The surface this antibody Fv covers is a patch of β-strands and neighboring loops on a T9SS type A sorting domain-containing protein from Phaeodactylibacter sp.

Target sequence: MQTIKPPIEQAKRGKQAAELRISPNPARELLTVILPDHLTTGQLELYDMQGRQILQRTLVSQRSEVRLPGVQGVYIVMIYTSDSNLLHRQLLVIQ

Starting antibody: VH: QVQLVQSGAEVKKPGASVKVSCKASGYTFTNYFINWVRQAPGQGLEWIGVIRPKNDNIWLDQKFKDRVTITVDKSTSTAYMELSSLRSEDTAVYYCARTTPPLEGFDYWGQGTLVTVSS VL: EIVLTQSPATLSLSPGERATLSCRASESVLDNGINYLNWFQQKPGQPPKLLIHAGSFLHSGVPSRFSGSGSGTDFTLTISSLEPEDFAVYFCQQSVNNIYTFGGGTKVEIK

In silico complex, binder last:
Amino acid sequence: MQTIKPPIEQAKRGKQAAELRISPNPARELLTVILPDHLTTGQLELYDMQGRQILQRTLVSQRSEVRLPGVQGVYIVMIYTSDSNLLHRQLLVIQ
Amino acid sequence: QVQLVQSGAEVKKPGASVKVSCKASGYTFTNYFINWVRQAPGQGLEWIGVIRPKNDNIWLDQKFKDRVTITVDKSTSTAYMELSSLRSEDTAVYYCARTTPPLEGFDYWGQGTLVTVSS
Amino acid sequence: EIVLTQSPATLSLSPGERATLSCRASESVLDNGINYLNWFQQKPGQPPKLLIHAGSFLHSGVPSRFSGSGSGTDFTLTISSLEPEDFAVYFCQQSVNNIYTFGGGTKVEIK
């Protein structure tokens, strides 16, 4: 018998407006990430529009500042829990 | 170079099961999702399900939920899809495909495995 | 759950002509600034090939004659001037949730 882990029904992708915040957007050099109230750790990944991972950062507090690459463009930011469950994904413009 | 290589064609009778393998190479296996998609002859694409190898999270199309098992073996960078209780309408080419994490596009596909279900 | 409807089912065109392919989603695929709508090309006997992601972004190595437009529920793939290798079937696919769907496809065939 094979065990199937069901997907987490709570909208990992859609429930972020009230709890998780990323600012500013557009951004220049720094991105502020505020995790949901109950979380103090997480992972941030930044991707370009070709799907290449540009950077990865371990978030070690509820509020973190992340230095962004100096290349202007459109990016995707992904935020995960420490156990790799997706918390948030969002378009990010770097100017 | 990213490559997904699938097991060979299968001929099965109704009621049997089939297990298709998909061996990945050229990238860090646990960083990407593996999807299974099928295409009946002359028909469009039908998504079956996806697994995240990093944590074994699985999402399935509801129509396959009771008949499909998707697994990975991280030590061999291989994904598997098993479809049980086969019917003639399950005759199709079965593909594995890698999902790009941020956009969930299927950027690399296996060559396909033809599964024929006939009496 | 999200149904993707592609039209027309078949386009019969000549090399050099402009092709316009439509994909309509039953629910919006826009989430947090990203349109989770992808376009694929498939030739007989081959797996699909990713052309466009996020509604309008060309995948690496895809010729600039391909372009994607639209947002939310209505999307268009345009081939500005058909080359012989562009006669194929084109699919849209949504990825806004962990449950993905494909459109029925548009076959672009030589007139």

All structures and binding effects here are computed, not measured, and may be mistaken. Numbering runs sequentially along each chain. Antibody residues are marked heavy or light, and the rest belong to the target.

## Heavy Asp56Asn

Heavy Asp56, in CDR-H2, only grazes target Lys5. Does its charge matter?

Predicted binding is unchanged, and the starting design remains the running best. The asparagine finds no lasting partner, suggesting that this position contributes little.

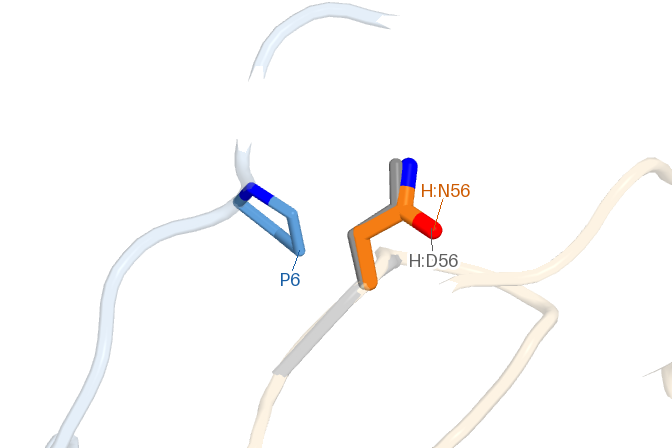
Heavy Asp56Asn near target Pro6, with the old side chain gray, the new one orange and the target blue. Only one of the repeated predictions is pictured each time, with dashes for its possible hydrogen bonds; the text goes by what most predictions agree on, which may be fewer bonds.

## Light Asp31Glu

Light Asp31, in CDR-L1, has no stable contact with the target. What can one more methylene do?

It is predicted to boost binding, and this mutant becomes the running best. The glutamate forms a salt bridge with target Arg89, probably because it carries the same charge farther.

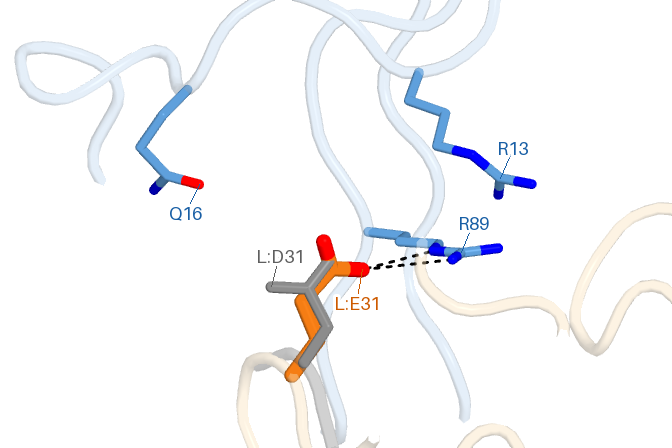
Light Asp31Glu with target Arg13, Gln16 and Arg89.

## Heavy Leu103Ala, light Asn97Arg and Tyr100Val

Heavy Leu103, in CDR-H3, rests against target Ile76. In CDR-L3, light Asn97 hydrogen-bonds to the Arg13 backbone, while light Tyr100 lies against Lys12 and hydrogen-bonds to it. What follows from replacing all three?

The predicted effect is negative, so the mutant is dropped. The alanine and valine lack steady contacts, and the arginine only brushes Pro7. The antibody shifts, losing the light Glu31 salt bridge. Lost packing is a plausible cause, though no single change can be blamed.

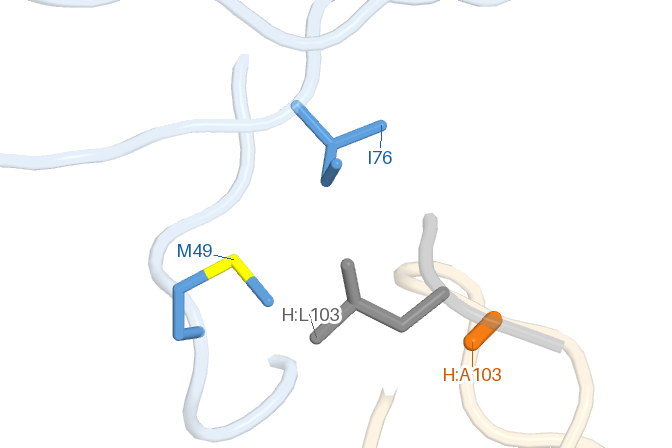
Heavy Leu103Ala with target Met49 and Ile76.

## Heavy Glu104Leu

Heavy Glu104, in CDR-H3, forms salt bridges with target Arg13 and Arg89. How does a hydrophobic residue fare in its place?

Predicted binding is improved, giving a new running best. The leucine settles against Met49 and Ile76. The antibody shifts, bringing heavy Pro101 onto Tyr47 and heavy Thr100 onto Gly51, and pairing heavy Lys54 with Glu45, while heavy Leu103 leaves Ile76. The new fit apparently outweighs the lost salt bridges.

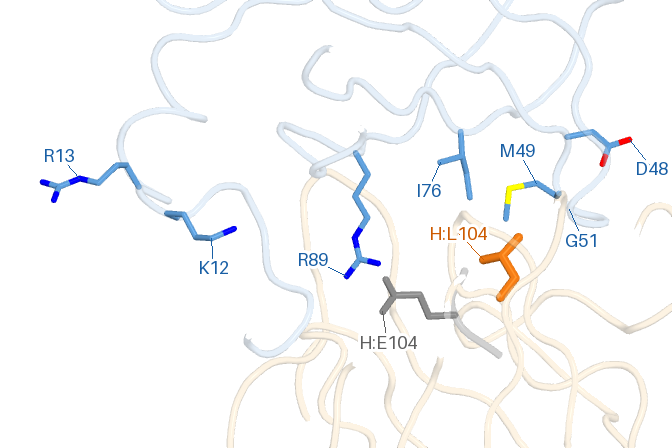
Heavy Glu104Leu with target residues including Arg13, Met49, Ile76 and Arg89.

## Light Phe57Ile

Light Phe57, in CDR-L2, lies against target Met49. Is a branched side chain equivalent to the ring?

The change is predicted to be harmful and is not kept. Isoleucine still meets Met49, but the antibody moves and heavy Thr100 leaves Gly51. A flat ring may suit the methionine better.

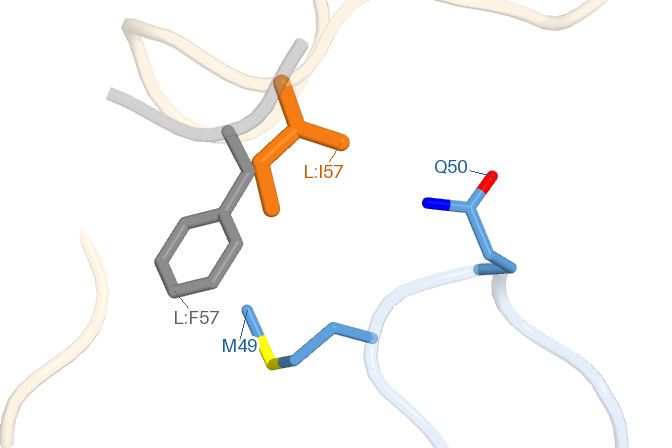
Light Phe57Ile with target Met49 and Gln50.

## Heavy Trp59Tyr, light Glu31Met and Asn32Asp

Heavy Trp59, in CDR-H2, sits on target Pro7, and light Glu31 pairs with Arg89. Light Asn32 touches Gln90 and hydrogen-bonds to the backbones of Arg89 and Leu91. What do these changes do together?

They are predicted to diminish binding sharply, and the running best stands. In a shifted complex, the tyrosine meets Pro6, the methionine has no stable partner, and the aspartate keeps only the backbone bond to Leu91. The loosened hold on Arg89 is a likely contributor: methionine has no charge, and aspartate's side chain cannot donate a hydrogen bond.

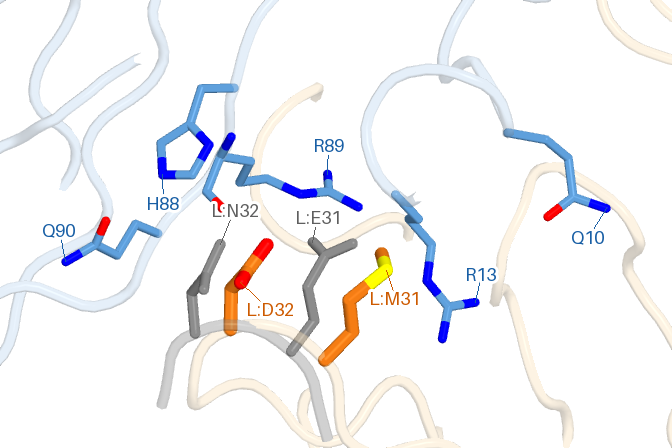
Light Asn32Asp and Glu31Met with target residues including His88, Arg89 and Gln90.

## Heavy Arg52His, light Tyr36Phe and Ser95Gly

Heavy Arg52, in CDR-H2, leans on target Tyr80. Light Tyr36, in CDR-L1, lies against Arg89 and hydrogen-bonds to it, while light Ser95, in CDR-L3, skims that arginine. What happens when each gets smaller?

The predicted effect is positive, and all three enter the running best. The histidine meets Ser84, the phenylalanine stays on Arg89 without the hydrogen bond, and the glycine remains marginal. As the antibody resettles, heavy Asn55 bonds to Asn85 and heavy Leu103 reaches Met78, though the Glu45 salt bridge goes and heavy Leu104 leaves Met49. This mutant alone cannot apportion the credit.

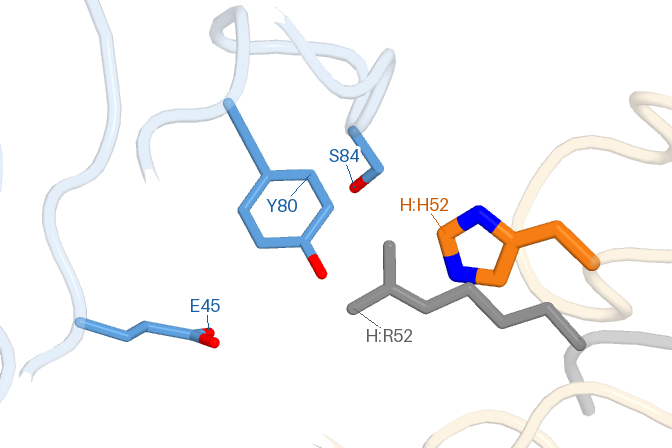
Heavy Arg52His with target Glu45, Tyr80 and Ser84.

## Heavy Pro102Ile, light Phe57Tyr and Ser60Arg

Heavy Pro102, in CDR-H3, nestles against target Tyr47, Gly51 and Ile76. Light Phe57 covers Met49, and light Ser60 grazes Gln50. What do larger side chains bring?

The combination is predicted to be neutral and is not carried forward. The isoleucine keeps Tyr47 and Ile76, and both light-chain contacts persist, although heavy Leu104 leaves Ile76. Broadly similar packing may explain the tie.

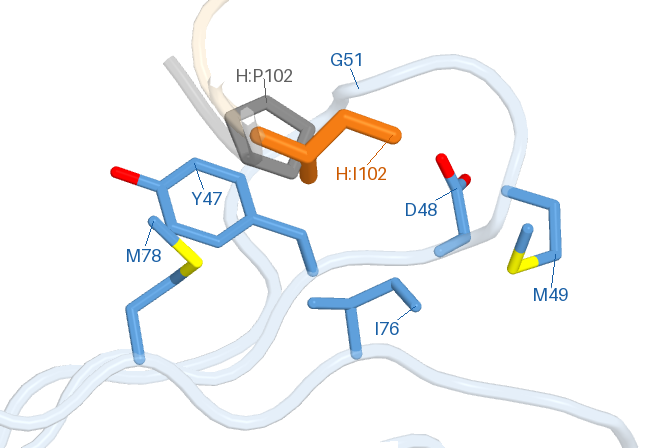
Heavy Pro102Ile with target residues including Tyr47, Gly51 and Ile76.

## Light Phe36Tyr, Ala54Tyr and Phe57Ser

Light Phe36 rests on target Arg89. In CDR-L2, light Ala54 hardly reaches Met49, which light Phe57 covers. What if the hydroxyl returns and the CDR-L2 ring changes position?

Predicted binding is greatly reduced, so the running best stays. Light Tyr36 hydrogen-bonds to Arg89 and light Tyr54 meets Met49 and Ile76, but the serine scarcely touches Met49. Heavy Pro102 loses Gly51, heavy Leu104 loses Ile76, and light Ile34 loses Arg89. Together, the changes may disturb more packing than they supply.

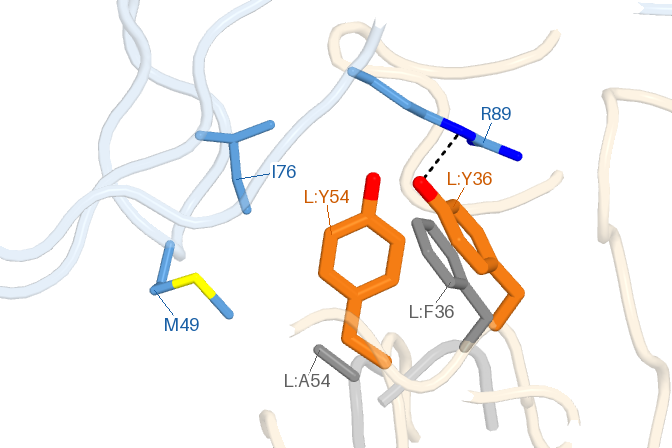
Light Ala54Tyr and Phe36Tyr with target Met49, Ile76 and Arg89.

## Heavy Ile58Tyr and Leu104Ile, light Gly33Asn

Heavy Ile58, in CDR-H2, brushes target Ile4 and Lys5. Heavy Leu104 contacts Ile76, and light Gly33, in CDR-L1, skims Leu91. Which way does this mutant go?

It is predicted to be deleterious and is set aside. The isoleucine keeps Ile76, the other new residues make only glancing contacts, and heavy Leu60 loses Ile4. These small differences do not clearly explain the result.

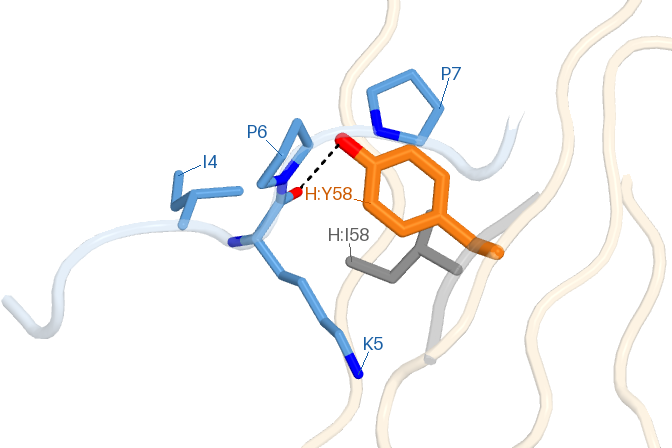
Heavy Ile58Tyr with target Ile4, Lys5, Pro6 and Pro7.

## Heavy Asn55Ser, Asn57Val and Pro101Val

In CDR-H2, heavy Asn55 and heavy Asn57 hydrogen-bond to target Asn85, the former also to the Ser84 backbone. Heavy Pro101 sits on Tyr47. How does the interface respond to replacing them?

Predicted binding is reduced, and the changes are discarded. Heavy Val101 keeps Tyr47, heavy Val57 meets Lys5, and light Glu31 regains its intermittent salt bridge, but the serine only grazes the target loop. The missing amide hydrogen bonds are plausibly the cost.

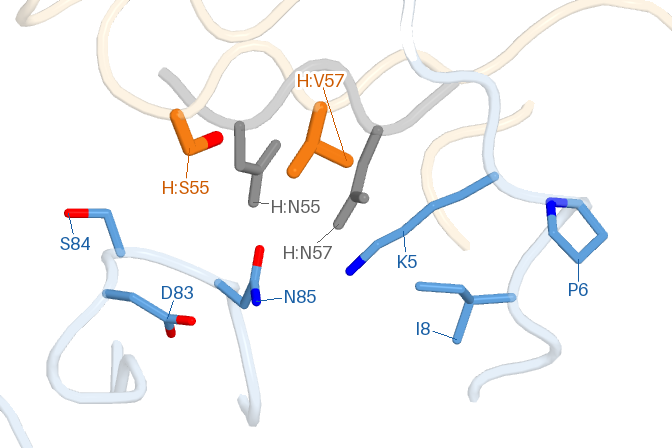
Heavy Asn55Ser and Asn57Val with target residues including Lys5, Ser84 and Asn85.

## Heavy His52Arg

Heavy His52 lies against target Ser84. What happens if the original arginine returns on its own?

The reversal is predicted to diminish binding, so histidine stays. Arginine touches Tyr80 and bonds to the Ser84 backbone, but heavy Lys54 loses Ser84, heavy Asn55 loses Asn85, and heavy Leu103 loses a backbone bond to Arg89. Histidine seems to help by letting other residues engage.

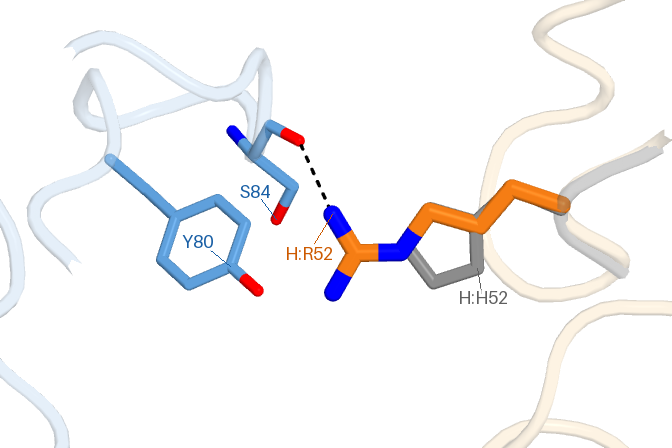
Heavy His52Arg with target Tyr80 and Ser84.

## Light Phe36Val

Light Phe36 presses against target Arg89. Does this contact depend on a ring?

Valine is predicted to be beneficial and joins the running best. It still touches Arg89, which gains a hydrogen bond to the heavy Pro102 backbone and recovers its salt bridge with light Glu31. The smaller side chain probably gives the arginine room to reach these partners.

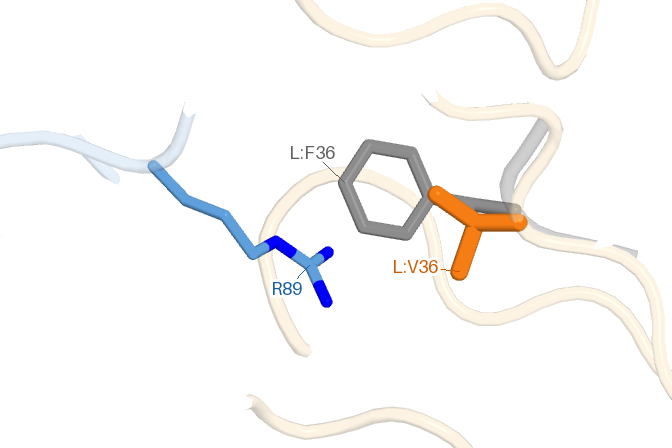
Light Phe36Val with target Arg89.

## Light Phe57Tyr

Light Phe57 still covers target Met49. What does adding only a hydroxyl do?

It is predicted to be harmless but brings no gain, so phenylalanine remains. Tyrosine keeps the Met49 contact, consistent with the ring being what matters.

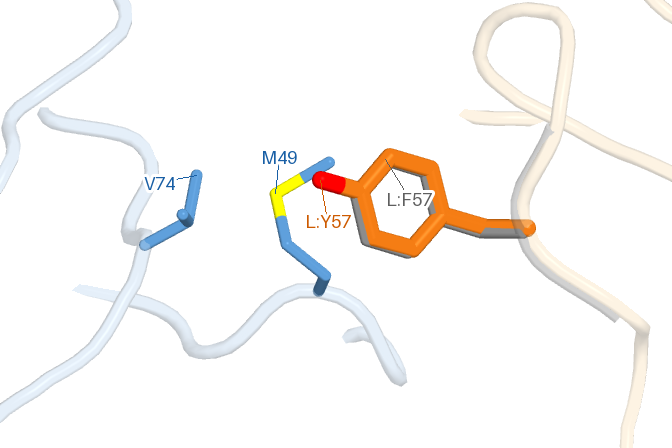
Light Phe57Tyr with target Met49 and Val74.

## Light Ser60Ala

Light Ser60, in CDR-L2, just reaches target Gln50. Does its hydroxyl count?

Predicted binding is unchanged, and the serine is retained. Alanine brushes Gln50 just as lightly, suggesting a peripheral position.

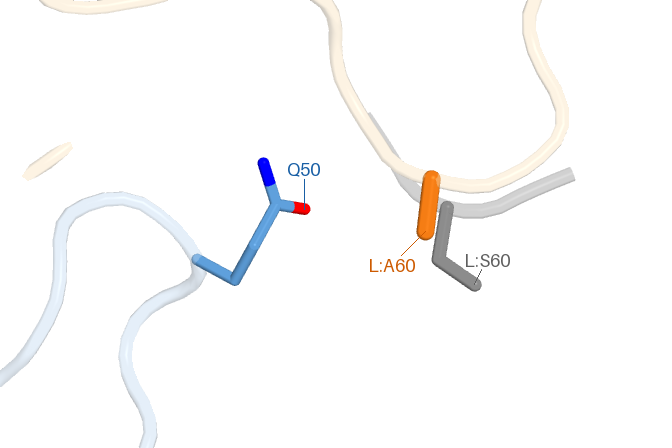
Light Ser60Ala with target Gln50.

## What the target favors

The best design overall carries heavy Arg52His and Glu104Leu with light Asp31Glu, Tyr36Val and Ser95Gly. Its predicted binding is greatly improved over the start, and its interface is modelled with confidence.

Final antibody: VH: QVQLVQSGAEVKKPGASVKVSCKASGYTFTNYFINWVRQAPGQGLEWIGVIHPKNDNIWLDQKFKDRVTITVDKSTSTAYMELSSLRSEDTAVYYCARTTPPLLGFDYWGQGTLVTVSS VL: EIVLTQSPATLSLSPGERATLSCRASESVLENGINVLNWFQQKPGQPPKLLIHAGSFLHSGVPSRFSGSGSGTDFTLTISSLEPEDFAVYFCQQGVNNIYTFGGGTKVEIK

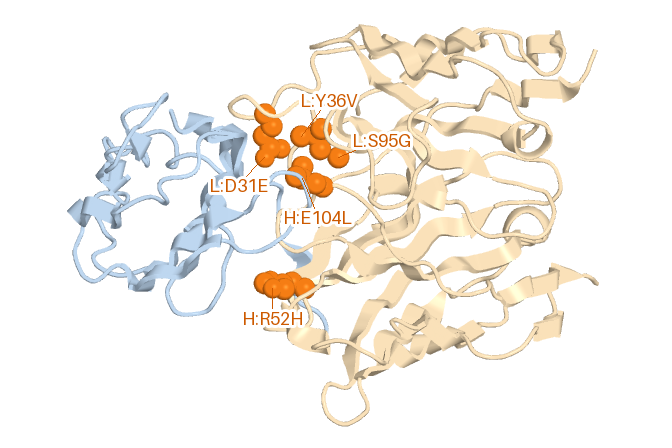
The final complex, with the target pale blue, the antibody pale orange and the changed side chains as orange spheres.

The predictions favor surrounding target Arg89 and its strand with a long acidic side chain at light 31, an amide at light 32, isoleucine at light 34 and a compact hydrophobic residue at light 36. Across Tyr47, Met49, Ile76 and Met78, they favor nonpolar heavy residues 101 to 103 and an aromatic ring at light 57. At Ser84 and Asn85, they favor asparagines at heavy 55 and 57. Heavy His52 and heavy Leu104 are also preferred, perhaps for how they seat the antibody, since neither is a main contact in the final complex.

The predictions disfavor arginine at heavy 52, glutamate at heavy 104 and loss of the ring at light 57, along with combinations that remove the hydrogen-bonding amides or trim heavy Leu103.